Client: The target is a PTS EIIB type-4 domain-containing protein from the Terrabacteria group, and the design is a 67-residue minibinder.

Target sequence: MSVTTMRIDDRLIHGQIVTRWIADAQADTILIADDMAAGDATQQMLLKLVAPANINLLIKTINEAAQLLASSELDDKKVLLMLRNPATALALCNLGFHIDTINVGNISNARSETGRKKLLSFIFVEAQDVECLKALAAKGIHLDIRAVPNDKSIDAMELLKKY

Starting design: NSESEREAIERRVRRLIEELARLAAERGKDDPEVQEIVQEIIEILKNNRFSLDFLDYVVDALIEILQ

Modelled complex:
Amino acid sequence: MSVTTMRIDDRLIHGQIVTRWIADAQADTILIADDMAAGDATQQMLLKLVAPANINLLIKTINEAAQLLASSELDDKKVLLMLRNPATALALCNLGFHIDTINVGNISNARSETGRKKLLSFIFVEAQDVECLKALAAKGIHLDIRAVPNDKSIDAMELLKKY
Amino acid sequence: NSESEREAIERRVRRLIEELARLAAERGKDDPEVQEIVQEIIEILKNNRFSLDFLDYVVDALIEILQ
Repeated sequence: MSVTTMRIDDRLIHGQIVTRWIADAQADTILIADDMAAGDATQQMLLKLVAPANINLLIKTINEAAQLLASSELDDKKVLLMLRNPATALALCNLGFHIDTINVGNISNARSETGRKKLLSFIFVEAQDVECLKALAAKGIHLDIRAVPNDKSIDAMELLKKY
Repeated sequence: NSESEREAIERRVRRLIEELARLAAERGKDDPEVQEIVQEIIEILKNNRFSLDFLDYVVDALIEILQ
């Protein structure tokens, strides 16, 4: 029981933002569920360099993460679960992972990219992002937009009413 | 002094990132020269102390270039 916080962040592990979420989650473990990171030894090394030394960092494919979360292996851990984007978060939930709330952090490509719309300074969405966020909400999951834990929570579905 | 030395190392890393971005765009991320630059940057990161902000910048840039 392991997952104390599930967060969508397209930068996965970065600086003071992730460190604040580690503390808020009281996490001893970070689980990254991301097929690209799990298949790229260079990305794995870079993510390990950024992660605090006292944190157990696990980088798994989405399927491997689903299997691990369904097992008892993490029962005695406090897990910060990181997903790169709404689609990967939805994929994990479609594999049977259940949670009441997902923190929505960075969803971004460059602001100059055509086809993305700005919802907030750190959230730029395209049609697929909106579809996946709506699908997560349709499962009864609360979508909690905050960049850091002390921010006032914004319900992502309130912002998405324009879509 | 140590601050001046850190600034010089950071400038070198920024120049390597710029070169990496250009070569990866021209030759692809699997090119041996592109990979050599990646390894040079990683070695610098392992052998020096940087602020968390600088480390974040470098790691984020490398992941973006190599995606």

How does the design sit on the target?

Consultant: The structures and changes in binding described here are all computed, not measured. The binder uses its second and third helices. Its I42, L45, L55, V59, L62 and I63 cover a mostly hydrophobic helical patch formed by target Q43, M45, L46, L47, L49 and V50. Alongside, binder L52 rests on target G15, binder D56 meets target H14 and hydrogen-bonds to the G15 backbone, and binder D60 forms a salt bridge with target R11.

Client: What does the binder substitution S4->G do?

Consultant: Predicted binding is essentially unchanged. The position is in helix 1, where neither serine nor glycine keeps contact with the target. The starting design remains the parent, meaning the best design so far, which only an improvement replaces.

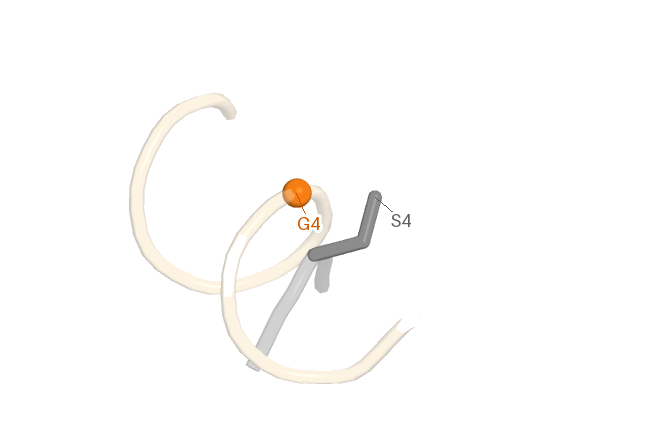
S4->G has the old side chain in gray and the new in orange, with no target residue (otherwise blue) near enough to draw. Here and below, any dashes link polar atoms that lie close in one sampled model; a bond that most other predictions lack is treated as absent in the text.

Client: And V59->I?

Consultant: That is expected to be a weaker binder. The valine on helix 3 sits against target L46 and V50, while the isoleucine variant cannot be placed reliably. The space may be too tight for an extra carbon.

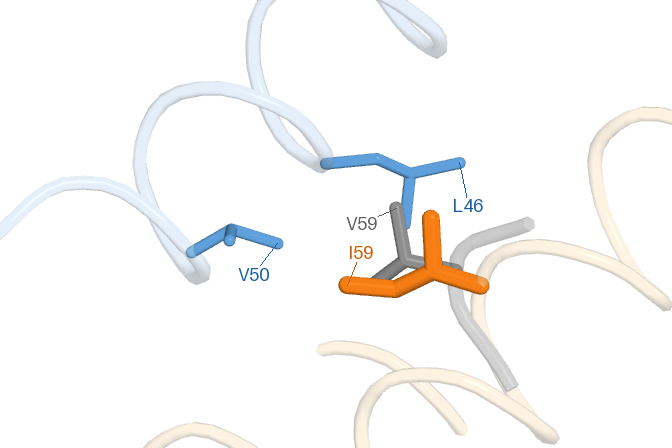
V59->I is shown with target L46 and V50.

Client: What about L55->V?

Consultant: It should bind about as well as the parent. Leucine on helix 3 lies against target V50, and the shorter valine only grazes L49 and V50. This suggests that the leucine's packing contributes little.

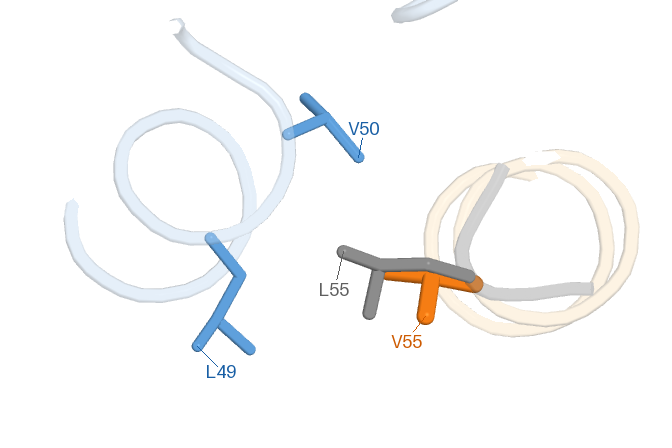
L55->V appears beside target L49 and V50.

Client: How does L62->F fare?

Consultant: A weaker binder is expected. L62 on helix 3 leans on target L46, and with phenylalanine the binding geometry becomes uncertain. A rigid ring probably fits that spot less well than leucine.

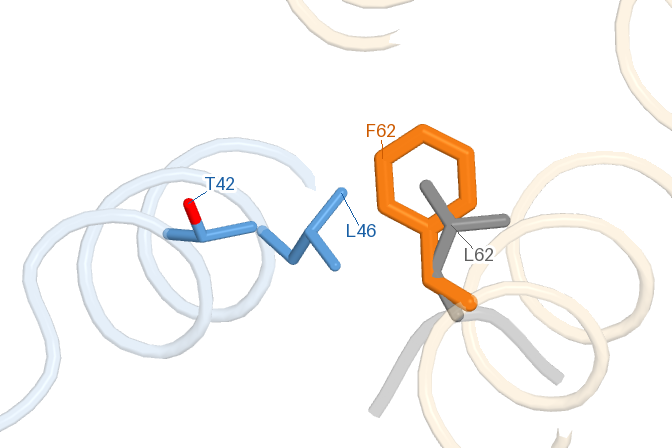
L62->F is drawn with target T42 and L46.

Client: What happens with L45->V?

Consultant: The prediction is a much weaker binder. Leucine reaches from helix 2 to target L49, whereas the valine design has no dependable placement. Valine may be too short to cover that contact.

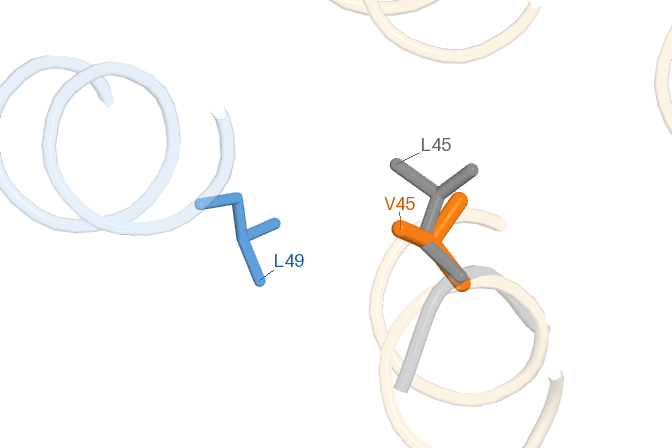
L45->V is shown next to target L49.

Client: And L55->Y?

Consultant: This is expected to be a far weaker binder. The parent's leucine touches target V50, but the tyrosine model is too uncertain to assign contacts. Since a smaller residue is tolerated here, bulk is a plausible cause.

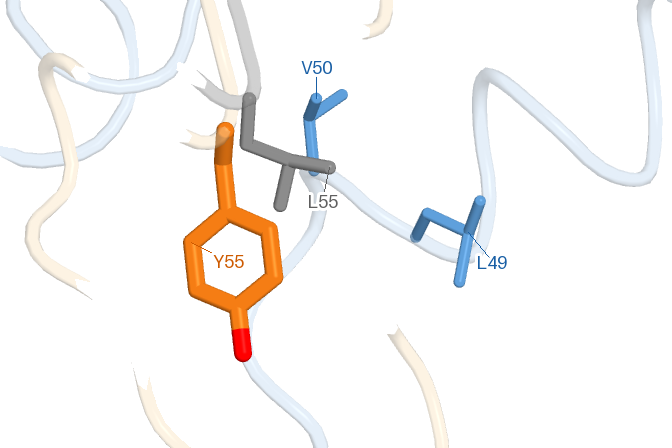
L55->Y appears with target L49 and V50.

Client: What does L55->F give?

Consultant: Again, a much weaker binder is predicted. No trustworthy arrangement replaces the leucine's contact with target V50. Phenylalanine lacks tyrosine's hydroxyl, so the ring they share is the likely difficulty.

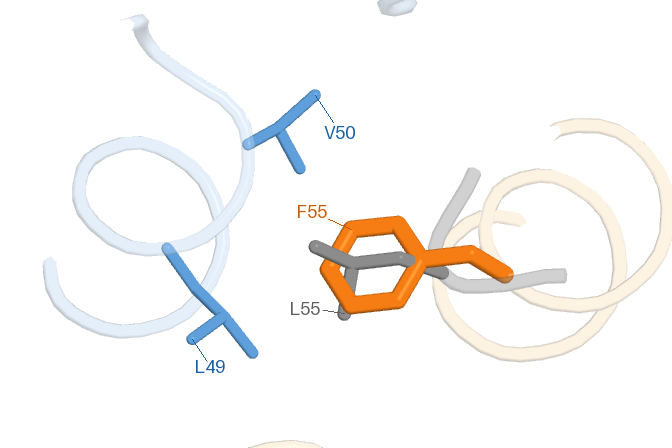
L55->F is drawn beside target L49 and V50.

Client: How about L55->K?

Consultant: It is expected to be a stronger binder, and it becomes the parent. In place of leucine's packing against target V50, lysine hydrogen-bonds to the backbone of target L49. Its slim, flexible chain can presumably bring an amino group to a backbone carbonyl where a ring cannot fit.

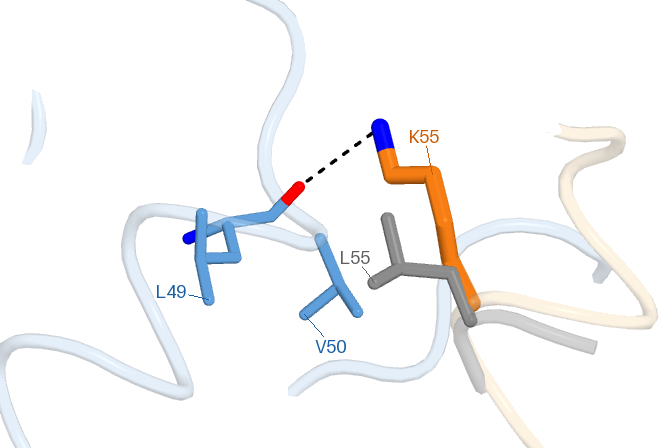
L55->K is shown with target L49 and V50.

Client: With K55 in place, what does L45->I do?

Consultant: Expect a binder of similar strength, so L45 stays. Isoleucine keeps the contact with target L49, suggesting that a leucine-sized aliphatic group is sufficient. Binder V59 also picks up target L49, and binder Q67 meets target R111, without evident benefit.

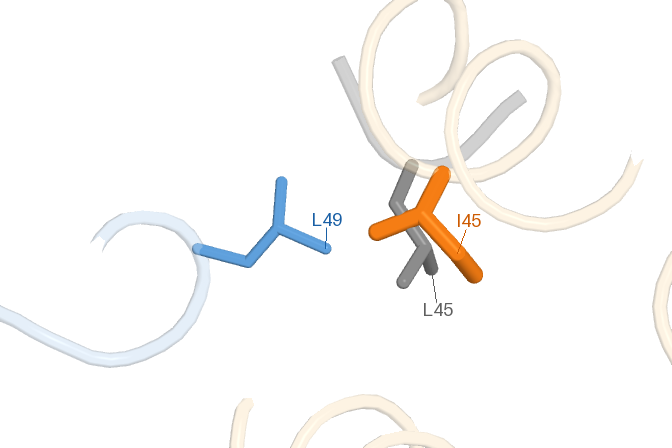
L45->I appears next to target L49.

Client: And I63->L?

Consultant: This round yields what is expected to be a stronger binder. In the current parent, I63 on helix 3 only brushes target L46, while leucine settles against both Q43 and L46. Moving the branch farther from the backbone may improve the fit. Binder D56 also trades a hydrogen bond to the target Q16 backbone for a salt bridge with target R11. The parent now carries L55->K/I63->L.

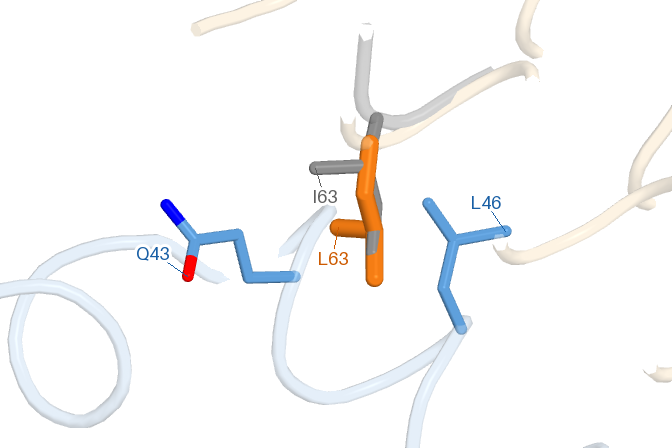
I63->L is drawn with target Q43 and L46.

Client: What comes of L66->F?

Consultant: Predicted binding is much weaker. Leucine on helix 3 scarcely reaches target T42, and phenylalanine makes fuller contact. Binder L52 gains target Q16, while binder D56 gains hydrogen bonds to target H14 and the Q16 backbone but loses its salt bridge with R11. The ring may shift how the helix sits, so added contacts need not mean a better fit.

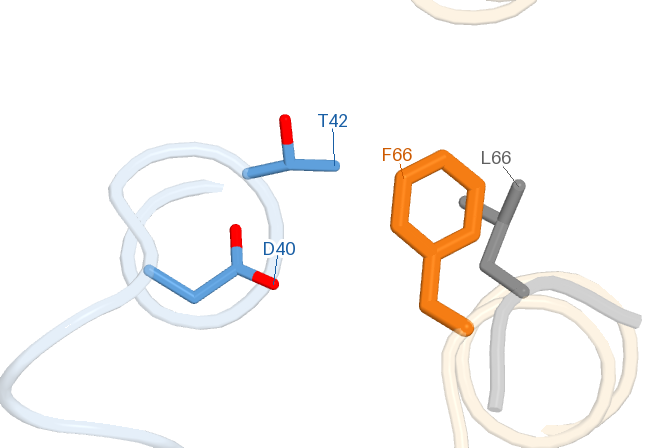
L66->F is shown beside target D40 and T42.

Client: What does L62->F do on this parent?

Consultant: Here it is expected to make a far weaker binder. Leucine still rests on target L46, and the phenylalanine variant again lacks a reliable placement. Seeing this on two parents supports the idea that the ring is too bulky.

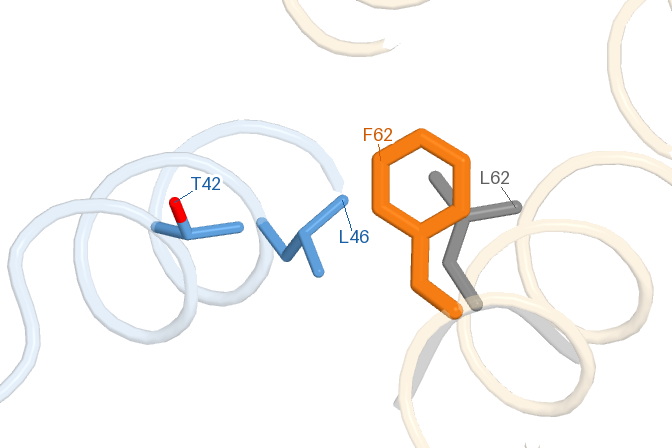
L62->F appears with target T42 and L46.

Client: And L45->Y?

Consultant: A much weaker binder is the expectation. Leucine's contact with target L49 gives way to an uncertain arrangement. Taken with valine and isoleucine, this suggests a narrow size preference, with valine too small and tyrosine too large.

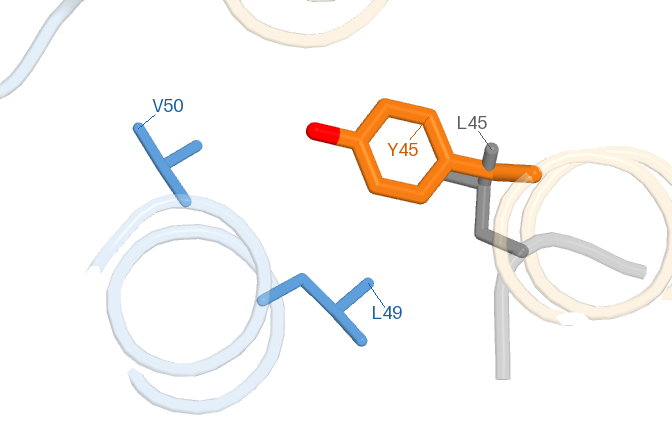
L45->Y is drawn next to target L49 and V50.

Client: How does V59->Y turn out?

Consultant: It is expected to be a far weaker binder. Tyrosine keeps valine's contacts with target L46 and V50, adds L47 and R11, and hydrogen-bonds to the R11 backbone. Elsewhere, binder K46 meets target L49, and binder D53 and D56 hydrogen-bond to target Q16. However, binder L63 comes off target L46, and D56 loses its salt bridge. As with isoleucine, a larger residue here may disturb the surrounding fit.

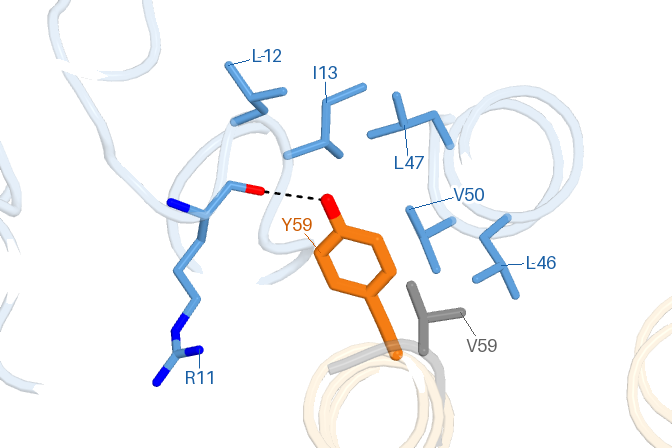
V59->Y is shown among target R11, L12, I13, L46, L47 and V50.

Client: What about Q39->V?

Consultant: The modelled outcome is a much weaker binder. Glutamine on helix 2 just skims target T42, and valine makes no lasting contact. Binder L52, D53 and D56 gain contacts with target Q16, and D56 gives up its salt bridge with target R11. The small local change does not explain so large an effect.

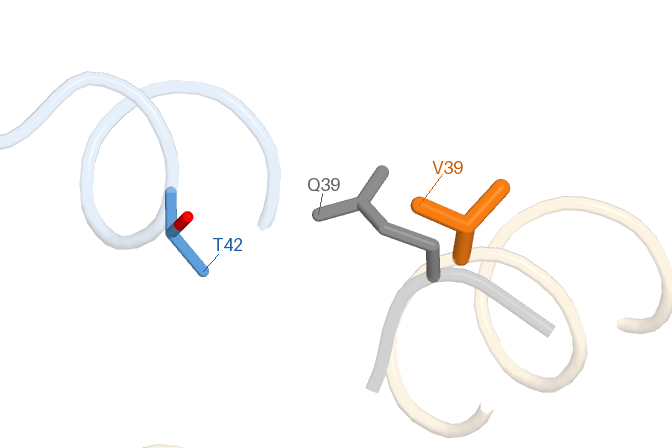
Q39->V appears beside target T42.

Client: And D60->H?

Consultant: That is expected to be a much stronger binder, and H60 joins K55 and L63 in the parent. Aspartate on helix 3 forms a salt bridge with target R11. Histidine instead lies against R11 and hydrogen-bonds to the backbone of target I13. Its ring offers both a flat surface and polar nitrogens, which may suit this loop better than a charge does. Binder D56 loses its salt bridge with R11 too, so that loss alone is unlikely to explain the earlier setbacks.

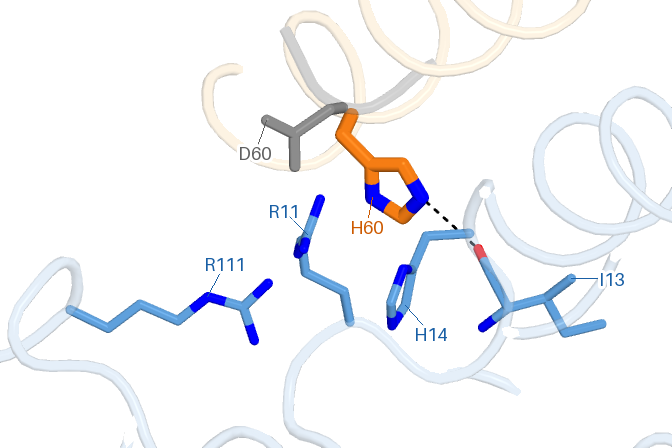
D60->H is drawn with target R11, I13, H14 and R111.

Client: What does E64->D change?

Consultant: Expected binding stays about level, and the parent is kept. Glutamate on helix 3 lightly touches target A110 and R111, while the shorter aspartate holds no contact. That fringe seems to matter little.

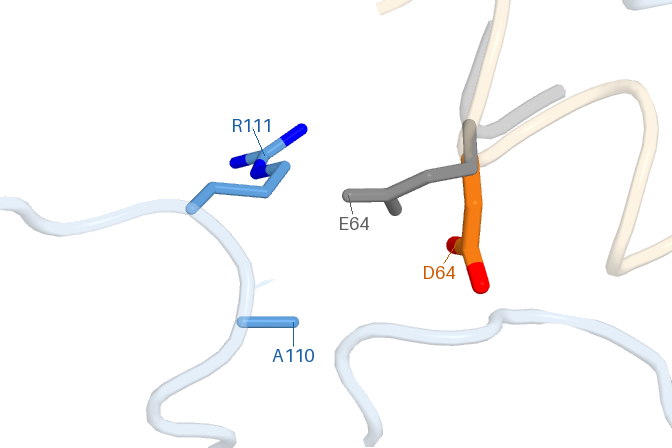
E64->D is shown with target A110 and R111.

Client: How about D53->E?

Consultant: Neither a stronger nor a weaker binder is expected. In this setting, neither acid at this helix 3 position engages the target consistently, and the charge is the same.

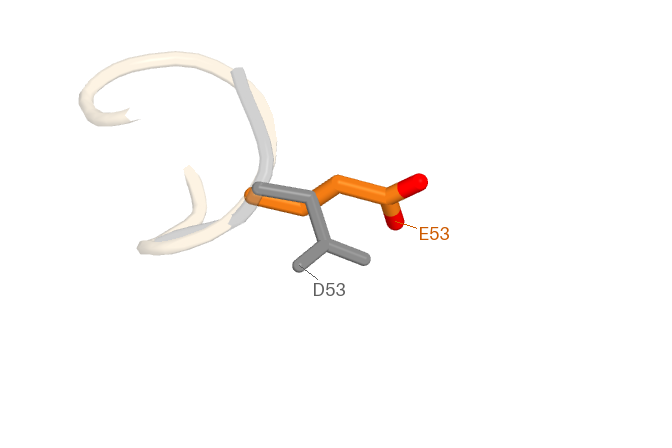
D53->E appears with no target residue close enough to draw.

Client: And L62->E?

Consultant: It is expected to be a weaker binder. Glutamate still lies against target L46, but placing a charge by that hydrophobic side chain probably costs favorable interactions with water. Binder L52 also moves from target V18 to Q16, and binder D53 and D56 gain hydrogen bonds to Q16.

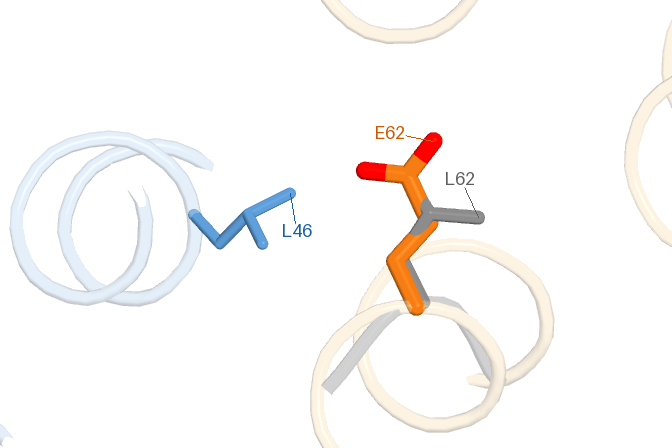
L62->E is drawn beside target L46.

Client: Which design is best overall?

Consultant: The one carrying L55->K/D60->H/I63->L. It is expected to be a much stronger binder than the start, and its interface is modelled with confidence.

Final design: NSESEREAIERRVRRLIEELARLAAERGKDDPEVQEIVQEIIEILKNNRFSLDFKDYVVHALLEILQ

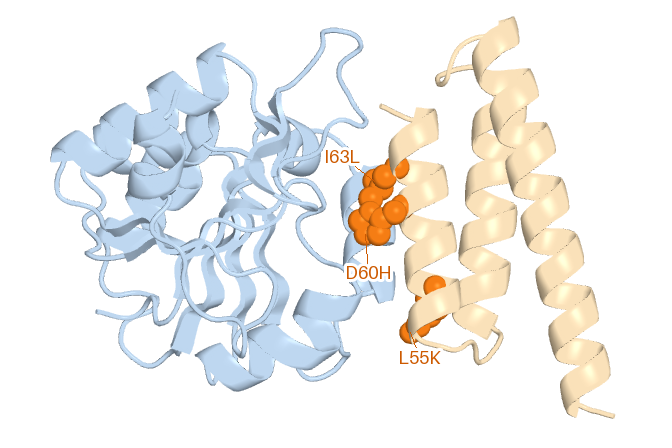
The final complex shows the target in pale blue and the binder in pale orange, with the side chains from L55->K/D60->H/I63->L as orange spheres.

Client: So what does this target want from a binder?

Consultant: The predictions favor closely sized aliphatic side chains over the target's helical patch. Binder I42 covers target M45 and L46, and leucine or isoleucine at binder position 45 covers L49. On helix 3, valine at 59 fits target L46 and V50, leucine at 62 meets L46, and leucine at 63 meets Q43 and L46. At the edges, binder L52 rests on target G15 and V18, and binder Q67 on target M36.

Around that core, they favor polar side chains that reach the target's backbone. Binder H60 bonds to target I13 while lying against R11, and binder D56 bonds to target G15. Lysine is preferred at binder position 55, although its bond to target L49 is not among the final design's steady contacts.

On the binder, they disfavor the aromatic residues tried at 45, 55, 59, 62 and 66, valine at 39 or 45, even the modest enlargement to isoleucine at 59, and a negative charge at 62.